# Side-chain swaps in a minibinder against an anti-sigma factor antagonist

The starting design was a 94-residue helical minibinder, modelled with its first and fourth helices lying against a mostly helical face of its target, an anti-sigma factor antagonist from Actinomycetes. Every structure and every effect on binding described here was computed rather than measured.

Target sequence: MSPLTTTHHATATGPVLRVGGDLDYEHAPALREHVERVVLTPGQCLTVDLSDLQFCDSSGITALLAARRHTQAAGAALVLAHVPANTLRILAIVGLDQVFTIHPGSGTV

Starting binder: SMEEVRERVLDLLLESFRPLSPEERREIRREIREIAQRLIREFRRTGGDPEDIAELQEIYNEADQVGDDDQKLHNLIFRILVILSRYIQRRRNQ

A model of the two together, with the target as the first chain:
């Protein structure tokens, strides 16, 4: 029910993109568009902070996969941080938990 | 190999995740049906889960009924990914 929120800020190792609310089919284009506006240079790391994520379905996971492909094309890496337990479980079911770099401590809350 | 098929399913998932022309939509539906039939043949040959075979048959039939609903199209591809990932995992565990 919550609208998607996306914000980012720079850090020493790269941008941090905070994603909150519902990441579903309706809202996934907004995430894709925001990721495309984030400035990435080779060797940087885009951290996607999911601590405020309230809902994520198959479309949400696809949006995260698209973000990963975008960062790879820029020569950068993508890390998922604070991944909710339910989202981590879905990633494992489709075998994508081996594809993403997931920060330690995801799934503990 | 089934891993190569899975890589194609992932590419198709991303291709479907943007605005589609009517021609692109038709092409994606055709590929969904081709992949579903290929997986049905593979699962029958190797003794795959009958419930997965039944779901692949449903996916094949549903691809004709999607119309212009791109969310349904995306969901069909994701269902294939789940079935195929489960099959690949089971083969690794043998």
């Amino acid at each position: 029910m919550s609208p998607l929120t996306t914000t980012h800020h720079a850090t020493a190792t790269g941008p941090v993109l905070r994603v909150g609310g519902d990441l579903d089919y309706e809202h996934a284009p907004a995430l894709r568009e925001h990721v495309e506006r984030v400035v990435l240079t080779p060797g940087q790391c885009l951290t996607v902070d999911l601590s405020d994520l309230q809902f994520c379905d198959s479309s949400g996971i696809t949006a995260l996969l698209a973000a990963r492909r975008h960062t790879q094309a820029a020569g950068a890496a993508l890390v998922l941080a604070h991944v909710p337990a339910n989202t981590l479980r879905i990633l494992a079911i489709v075998g994508l938990d081996q594809v993403f770099t997931i920060h330690p401590g995801s799934g503990t809350v | 190999s089934m891993e190569e098929v899975r890589e194609r399913v992932l590419d198709l998932l991303l291709e479907s995740f943007r605005p589609l022309s009517p021609e692109e939509r038709r092409e994606i539906r055709r590929e969904i049906r081709e992949i579903a039939q290929r997986l049905i043949r593979e699962f029958r040959r190797t003794g795959g889960d009958p419930e997965d075979i039944a779901e692949l048959q449903e996916i094949y039939n549903e691809a004709d009924q999607v119309g212009d609903d791109d969310q349904k199209l995306h969901n069909l591809i994701f269902r294939i990914l789940v079935i195929l990932s489960r099959y690949i995992q089971r083969r690794r565990n043998q």

On the binder's first helix, Leu13 rested on target Thr62, and Leu14 on target Leu65, Ala66 and Arg69. Binder Phe17 covered target Ala28, Ser59, Thr62 and Ala63, with a backbone hydrogen bond to target Arg32.

On its fourth helix, Gln71 met target Tyr25, and Phe78 lay against target Ser58 and Val94. Binder His74, Asn75 and Ser85 hydrogen-bonded to the target's Thr62, Ser58 and Val94 backbone, respectively.

Each mutant was made from, and compared with, the best design so far, called the incumbent. Swaps always refer to binder positions.

## D70L, F78D and S85T

The predicted consequence of D70L, F78D and S85T was a large loss of binding, so the starting design stayed. The mutant could not be placed reliably on the target. F78D is a plausible culprit, since burying a carboxylate beside target Val94 would be costly, but no swap was tested alone.

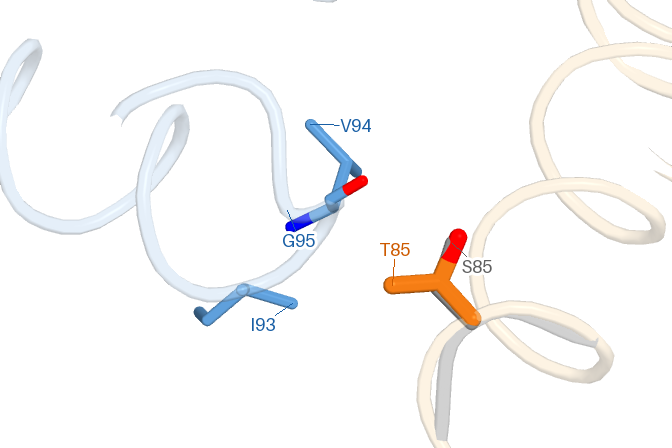
S85T overlaid on the earlier pose, with the old side chain gray, the new one orange, and target Ile93, Val94 and Gly95 blue. Only one of the repeated predictions is pictured each time, with dashes for its possible hydrogen bonds; only those that persist from model to model count as bonds in the text.

## R6W, V9L and L73I

After R6W, V9L and L73I, the binder was predicted to bind far more tightly and became the incumbent. Binder Arg6 had only grazed target Val94 and Gly95, whereas tryptophan hydrogen-bonded to the target's Val94 backbone and lay across its Gly95, Leu96 and Val99. Binder Val82 also reached target Ile93, and binder Gln89 bonded to the target's Ala92 backbone, while binder Leu13 eased away from target Thr62.

An indole offers both a hydrogen-bond donor and a broad nonpolar face, which probably suited this patch. The other swaps made no lasting target contact but may have helped indirectly.

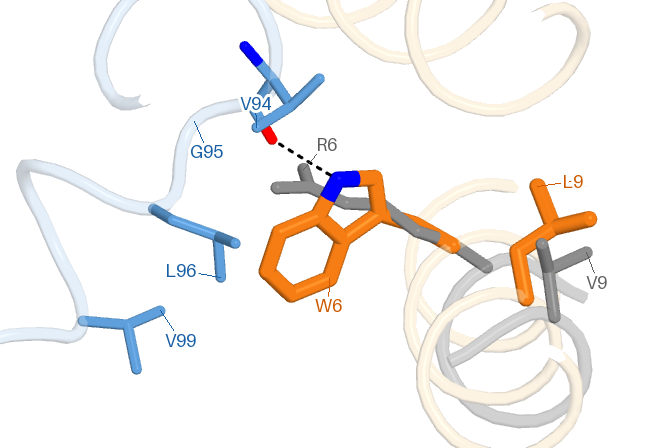
R6W and V9L, shown with target Val94, Gly95, Leu96 and Val99.

## L14Q, D70V and Q71E

The L14Q, D70V and Q71E mutant showed sharply reduced predicted binding and was discarded. No dependable bound arrangement emerged. Glutamine may have been too polar to replace leucine against target Leu65 and Ala66, although the new charge beside target Tyr25 could also have hurt.

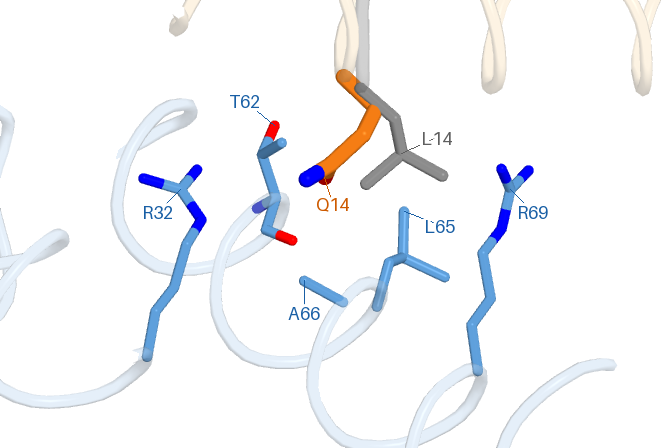
L14Q, shown with target Arg32, Thr62, Leu65, Ala66 and Arg69.

## W6R, F17A and R38Q

Placed in the incumbent, W6R, F17A and R38Q seemed unfavorable to modelled binding and were not kept. Binder Arg6 bonded to the target backbone at Val94 and Gly95 but lacked tryptophan's packing. Binder Ala17 merely brushed target Thr62, and binder position 38 remained without a lasting contact. Losing one or both aromatic surfaces probably outweighed the backbone bonding.

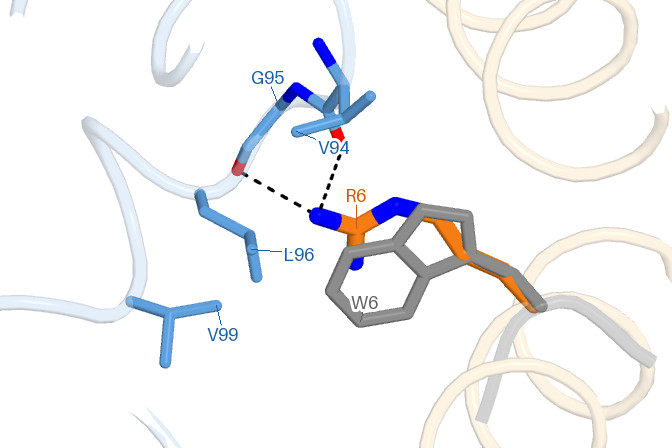
W6R, shown with target Val94, Gly95, Leu96 and Val99.

## L14I and R18E

With L14I and R18E, predicted affinity rose, and this mutant became the incumbent. Binder Ile14 touched target Leu65, Ala66 and Arg69 just as leucine had, and the binder's loop position 18 had no steady partner before or after. Binder Phe17 traded target Ala63 for Tyr25, binder His74 gained target Ser59, and binder Asn75 lost its bond to target Ser58. These small rearrangements do not clearly explain the gain.

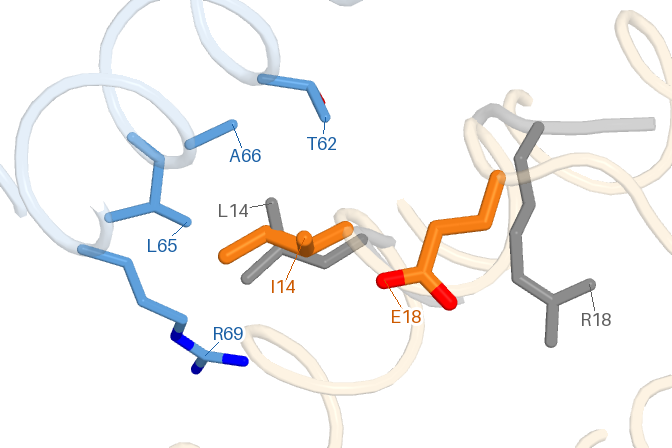
L14I and R18E, shown with target Thr62, Leu65, Ala66 and Arg69.

## W6Y, I14L and F17M

The W6Y, I14L and F17M mutant showed essentially unchanged computed binding, leaving the incumbent in place. Binder Tyr6 kept the bond to the target's Val94 backbone without tryptophan's packing. Binder Leu14 lost target Arg69, and binder Met17 lost target Ala28, while binder Asn75 regained target Ser58. These fairly conservative replacements apparently preserved enough of the interface.

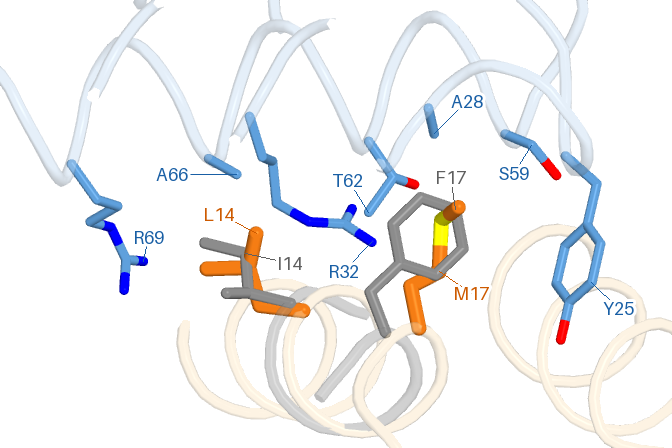
F17M and I14L, shown with target residues including Tyr25, Ala28, Thr62, Ala66 and Arg69.

## I14L, S85D and Q89F

For complex formation, I14L, S85D and Q89F meant a large predicted loss, and they were dropped. The binder shifted, and its Trp6 lost hold of target Val94, Gly95 and Leu96. Binder Asp85 and Phe89 touched target Leu96 and Gln98, respectively, instead of bonding to the target backbone. Neither new side chain normally donates a hydrogen bond, which may explain the slip.

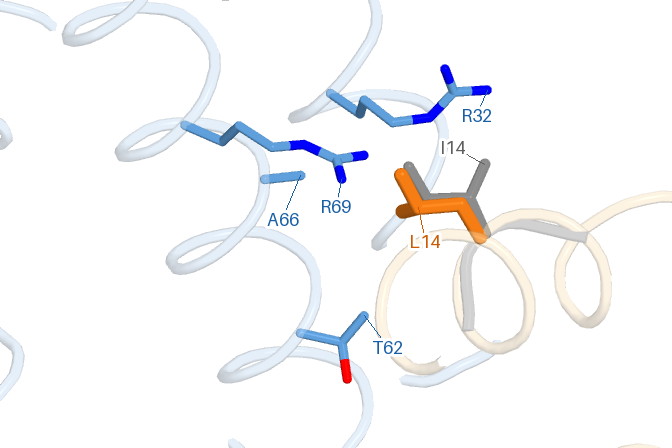
I14L with the old binder laid onto the new pose, alongside target Arg32, Thr62, Ala66 and Arg69.

## L10M, L81M and Q89R

After L10M, L81M and Q89R, the binder was expected to bind more loosely, so the incumbent stood. At binder position 10, methionine kept target Leu65 but exchanged target Leu96 for Val99. Binder Met81 still met target Val94, and binder Arg89 still bonded to target Ala92. Binder Ser85, however, lost its hydrogen bond, perhaps because the longer side chains altered how the helices sat.

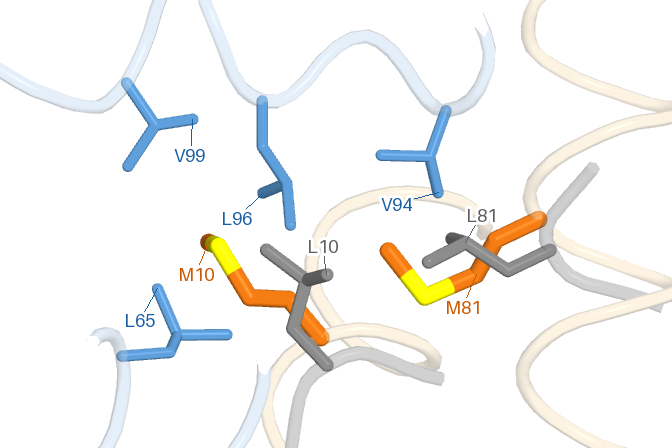
L10M and L81M, shown with target Leu65, Val94, Leu96 and Val99.

## L13F and F78N

The L13F and F78N mutant showed greatly reduced binding in the prediction and was set aside. It had no trustworthy pose. Asparagine probably could not replace a phenyl ring against target Ser58, Ile61 and Val94, and the added bulk at binder position 13 may have crowded target Thr62.

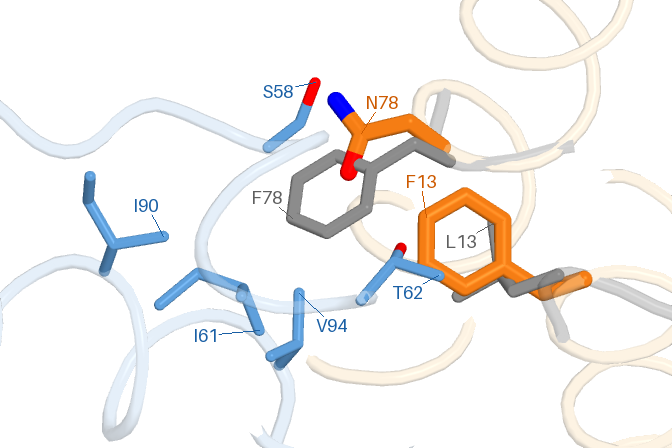
F78N and L13F overlaid on the earlier pose, with target Ser58, Ile61, Thr62, Ile90 and Val94.

## I14L and F17M

In the incumbent, I14L and F17M seemed inconsequential for predicted binding and were not adopted. Binder Leu14 kept isoleucine's partners, binder Met17 retained target Tyr25, Ser59 and Thr62, and binder Asn75 again bonded to target Ser58. The earlier mutant that also carried W6Y had fared similarly, suggesting that tyrosine could stand in for tryptophan in this background.

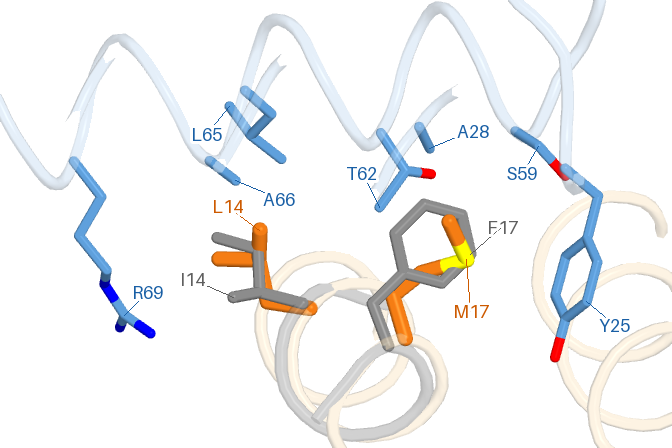
F17M and I14L, shown with target Tyr25, Ala28, Ser59, Thr62, Leu65, Ala66 and Arg69.

## L13I and F78I

With L13I and F78I, computed affinity fell far below the incumbent's, and neither swap was kept. Binder Ile13 settled on target Thr62, but binder Ile78 reached only target Ser58, abandoning Ile61 and Val94. Binder Trp6 also lost its backbone bond. Isoleucine is nonpolar too, so the ring's reach and shape may have mattered, though L13I could share the blame.

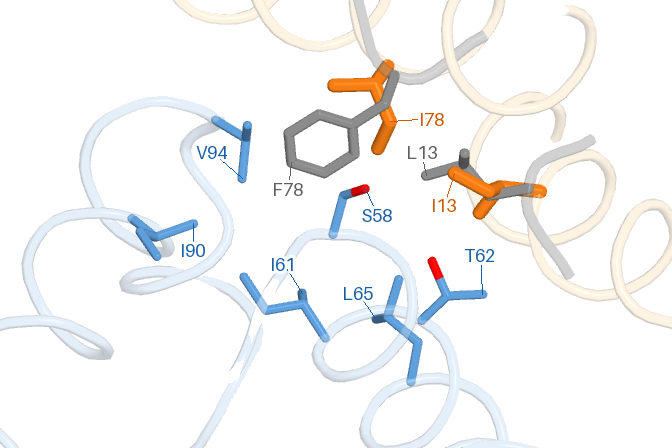
F78I and L13I, shown with target Ser58, Ile61, Thr62, Leu65, Ile90 and Val94.

## D11E, L13T and L81F

The modelled result of D11E, L13T and L81F was a large loss of binding, and the incumbent remained. Binder Glu11 preserved the salt bridge to target Arg69, and binder Thr13 leaned on target Thr62. Binder position 81 moved from target Val94 to Leu65 and Leu96 as the pose changed, and binder Trp6 lost its bond and much of its packing. The bulkier ring may have pushed the helices out of register.

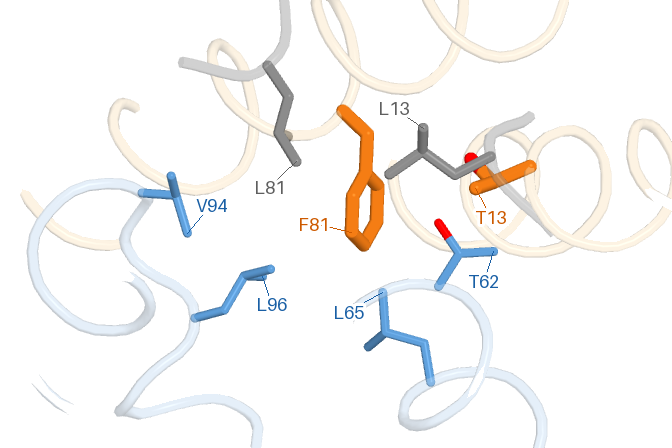
L81F and L13T, shown with target Thr62, Leu65, Val94 and Leu96.

## F17G and Q71K

After F17G and Q71K, the binder was predicted to bind about as before, and the incumbent was retained. Glycine gave up the ring's packing and only skimmed target Arg32. Binder Lys71 still met target Tyr25, and binder Ile14 gained a backbone hydrogen bond to target Arg32. Despite its broad contact, binder Phe17 was apparently either dispensable or compensated for.

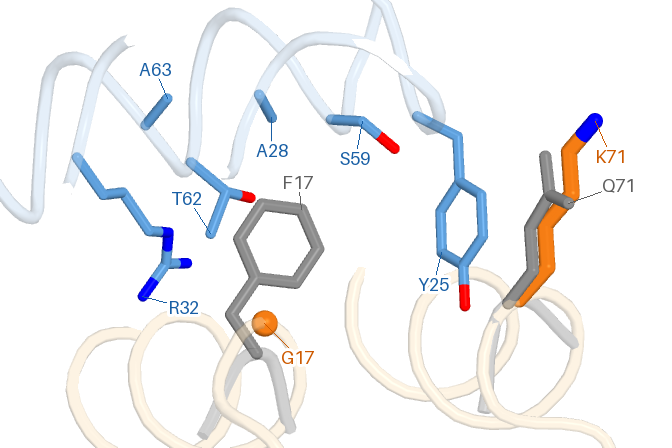
F17G and Q71K, shown with target Tyr25, Ala28, Arg32, Ser59, Thr62 and Ala63.

## L10V and L13A

The L10V and L13A mutant showed much weaker predicted binding and was rejected. Binder Leu10 had spanned target Leu65 and Leu96, but valine scarcely reached the former. Binder position 13 stayed marginal against target Thr62, while binder Trp6 and Ile14 both lost contacts. Shortening two neighboring side chains probably left the first helix poorly supported.

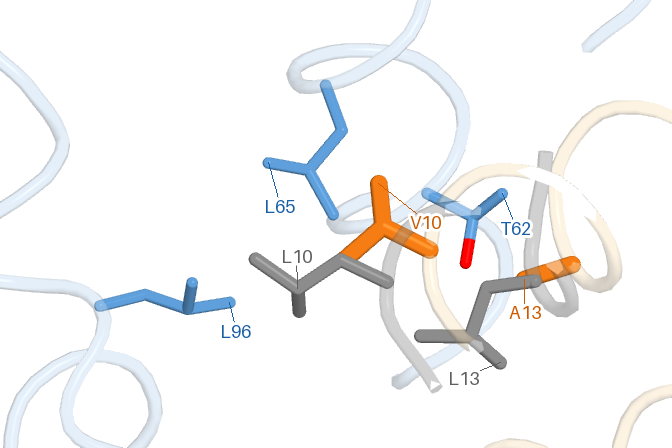
L10V and L13A, shown with target Thr62, Leu65 and Leu96.

## W6H, F78Y and Q89L

Introduced together, W6H, F78Y and Q89L appeared unfavorable to computed binding and were not carried forward. Binder His6 kept the bond to target Val94 but lost tryptophan's packing. Binder Tyr78 lost target Ile61, and binder Leu89, with no side-chain donor, let go of target Ala92. Each swap gave something up, so any could have contributed.

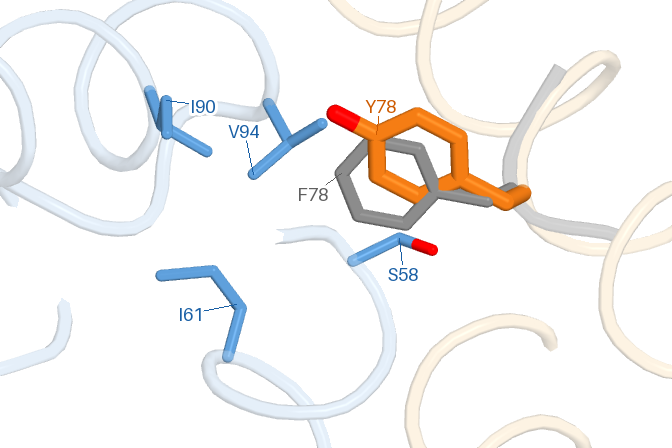
F78Y, shown with target Ser58, Ile61, Ile90 and Val94.

## L13Q, Q71L and S85A

With L13Q, Q71L and S85A, predicted affinity dropped steeply, and the incumbent held. Binder Gln13 gained a hydrogen bond to target Thr62, and binder Leu71 stayed on target Tyr25. Binder Ala85, lacking a hydroxyl, lost the bond to target Val94, and binder Leu81 left that residue too. The new polar contact apparently could not offset this loosening.

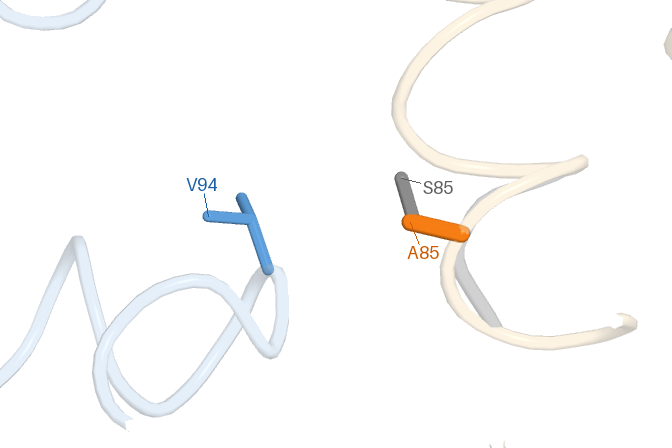
S85A with the old binder laid onto the new pose, alongside target Val94.

## L10R and Q71V

The L10R and Q71V mutant showed far poorer modelled binding and was discarded. The binder moved: its Arg10 lay on target Gly95 instead of Leu65 and Leu96, its Val71 left target Tyr25, and its Trp6 lost the backbone bond. The cost of burying a charge between two leucines may have driven the shift.

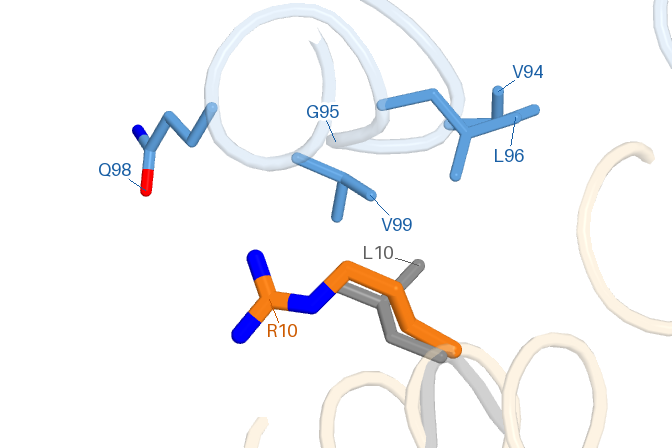
L10R with the old binder laid onto the new pose, alongside target Val94, Gly95, Leu96, Gln98 and Val99.

## Q71L, H74L and S85L

The swaps Q71L, H74L and S85L brought a large predicted loss of binding and were not kept. No convincing placement was found. Leucine cannot reproduce the side-chain hydrogen bonds of binder His74 to target Thr62 or binder Ser85 to target Val94, so extra nonpolar surface was probably a poor exchange.

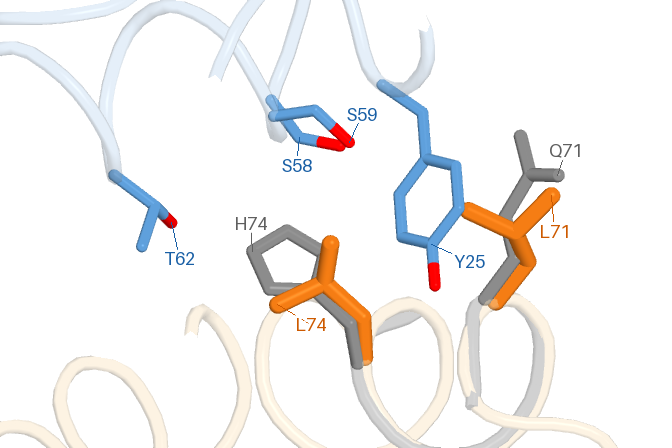
H74L and Q71L overlaid on the earlier pose, with target Tyr25, Ser58, Ser59 and Thr62.

## The final design and what the target favors

The best design was the L14I and R18E mutant, which also inherited R6W, V9L and L73I. Its interface was confidently modelled, and its predicted binding was far better than the starting design's.

Final binder: SMEEVWERLLDLLIESFEPLSPEERREIRREIREIAQRLIREFRRTGGDPEDIAELQEIYNEADQVGDDDQKIHNLIFRILVILSRYIQRRRNQ

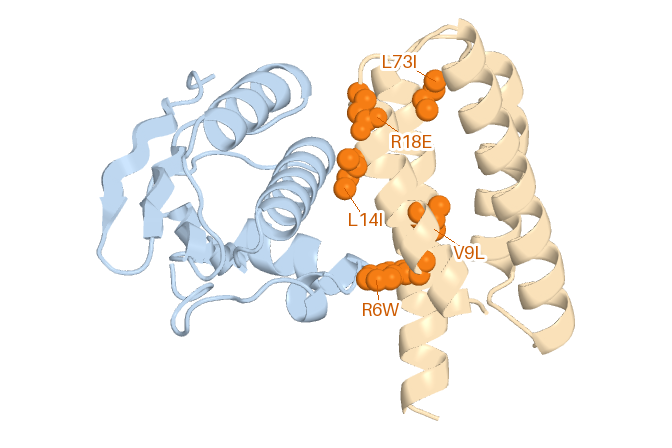
The final complex, with the target pale blue, the binder pale orange, and side chains differing from the start as orange spheres.

On the binder's first helix, the predictions favor a large aromatic donor at position 6, tryptophan or possibly tyrosine, bonded to the target's Val94 backbone. They favor leucine at binder position 10 against target Leu65 and Leu96, and isoleucine or leucine at binder position 14. Binder Asp11 supplied a salt bridge to target Arg69, while binder position 17 appeared tolerant.

On the binder's fourth helix, they favor Phe78 and Leu81 packed against target Val94. Around these sat binder His74, Ser85 and Gln89, hydrogen-bonding to the target's Thr62, Val94 backbone and Ala92 backbone, respectively.

Because swaps came in groups, single-position preferences remain inferences. Within that limit, the predictions argue against polar or charged side chains at binder positions 10, 14 and 78, smaller ones at 10 or 78, extra bulk at 81, and removing the fourth helix's hydrogen-bonding groups. They also favor keeping binder Leu13, since every mutant that replaced it fared far worse despite its light contact with the target.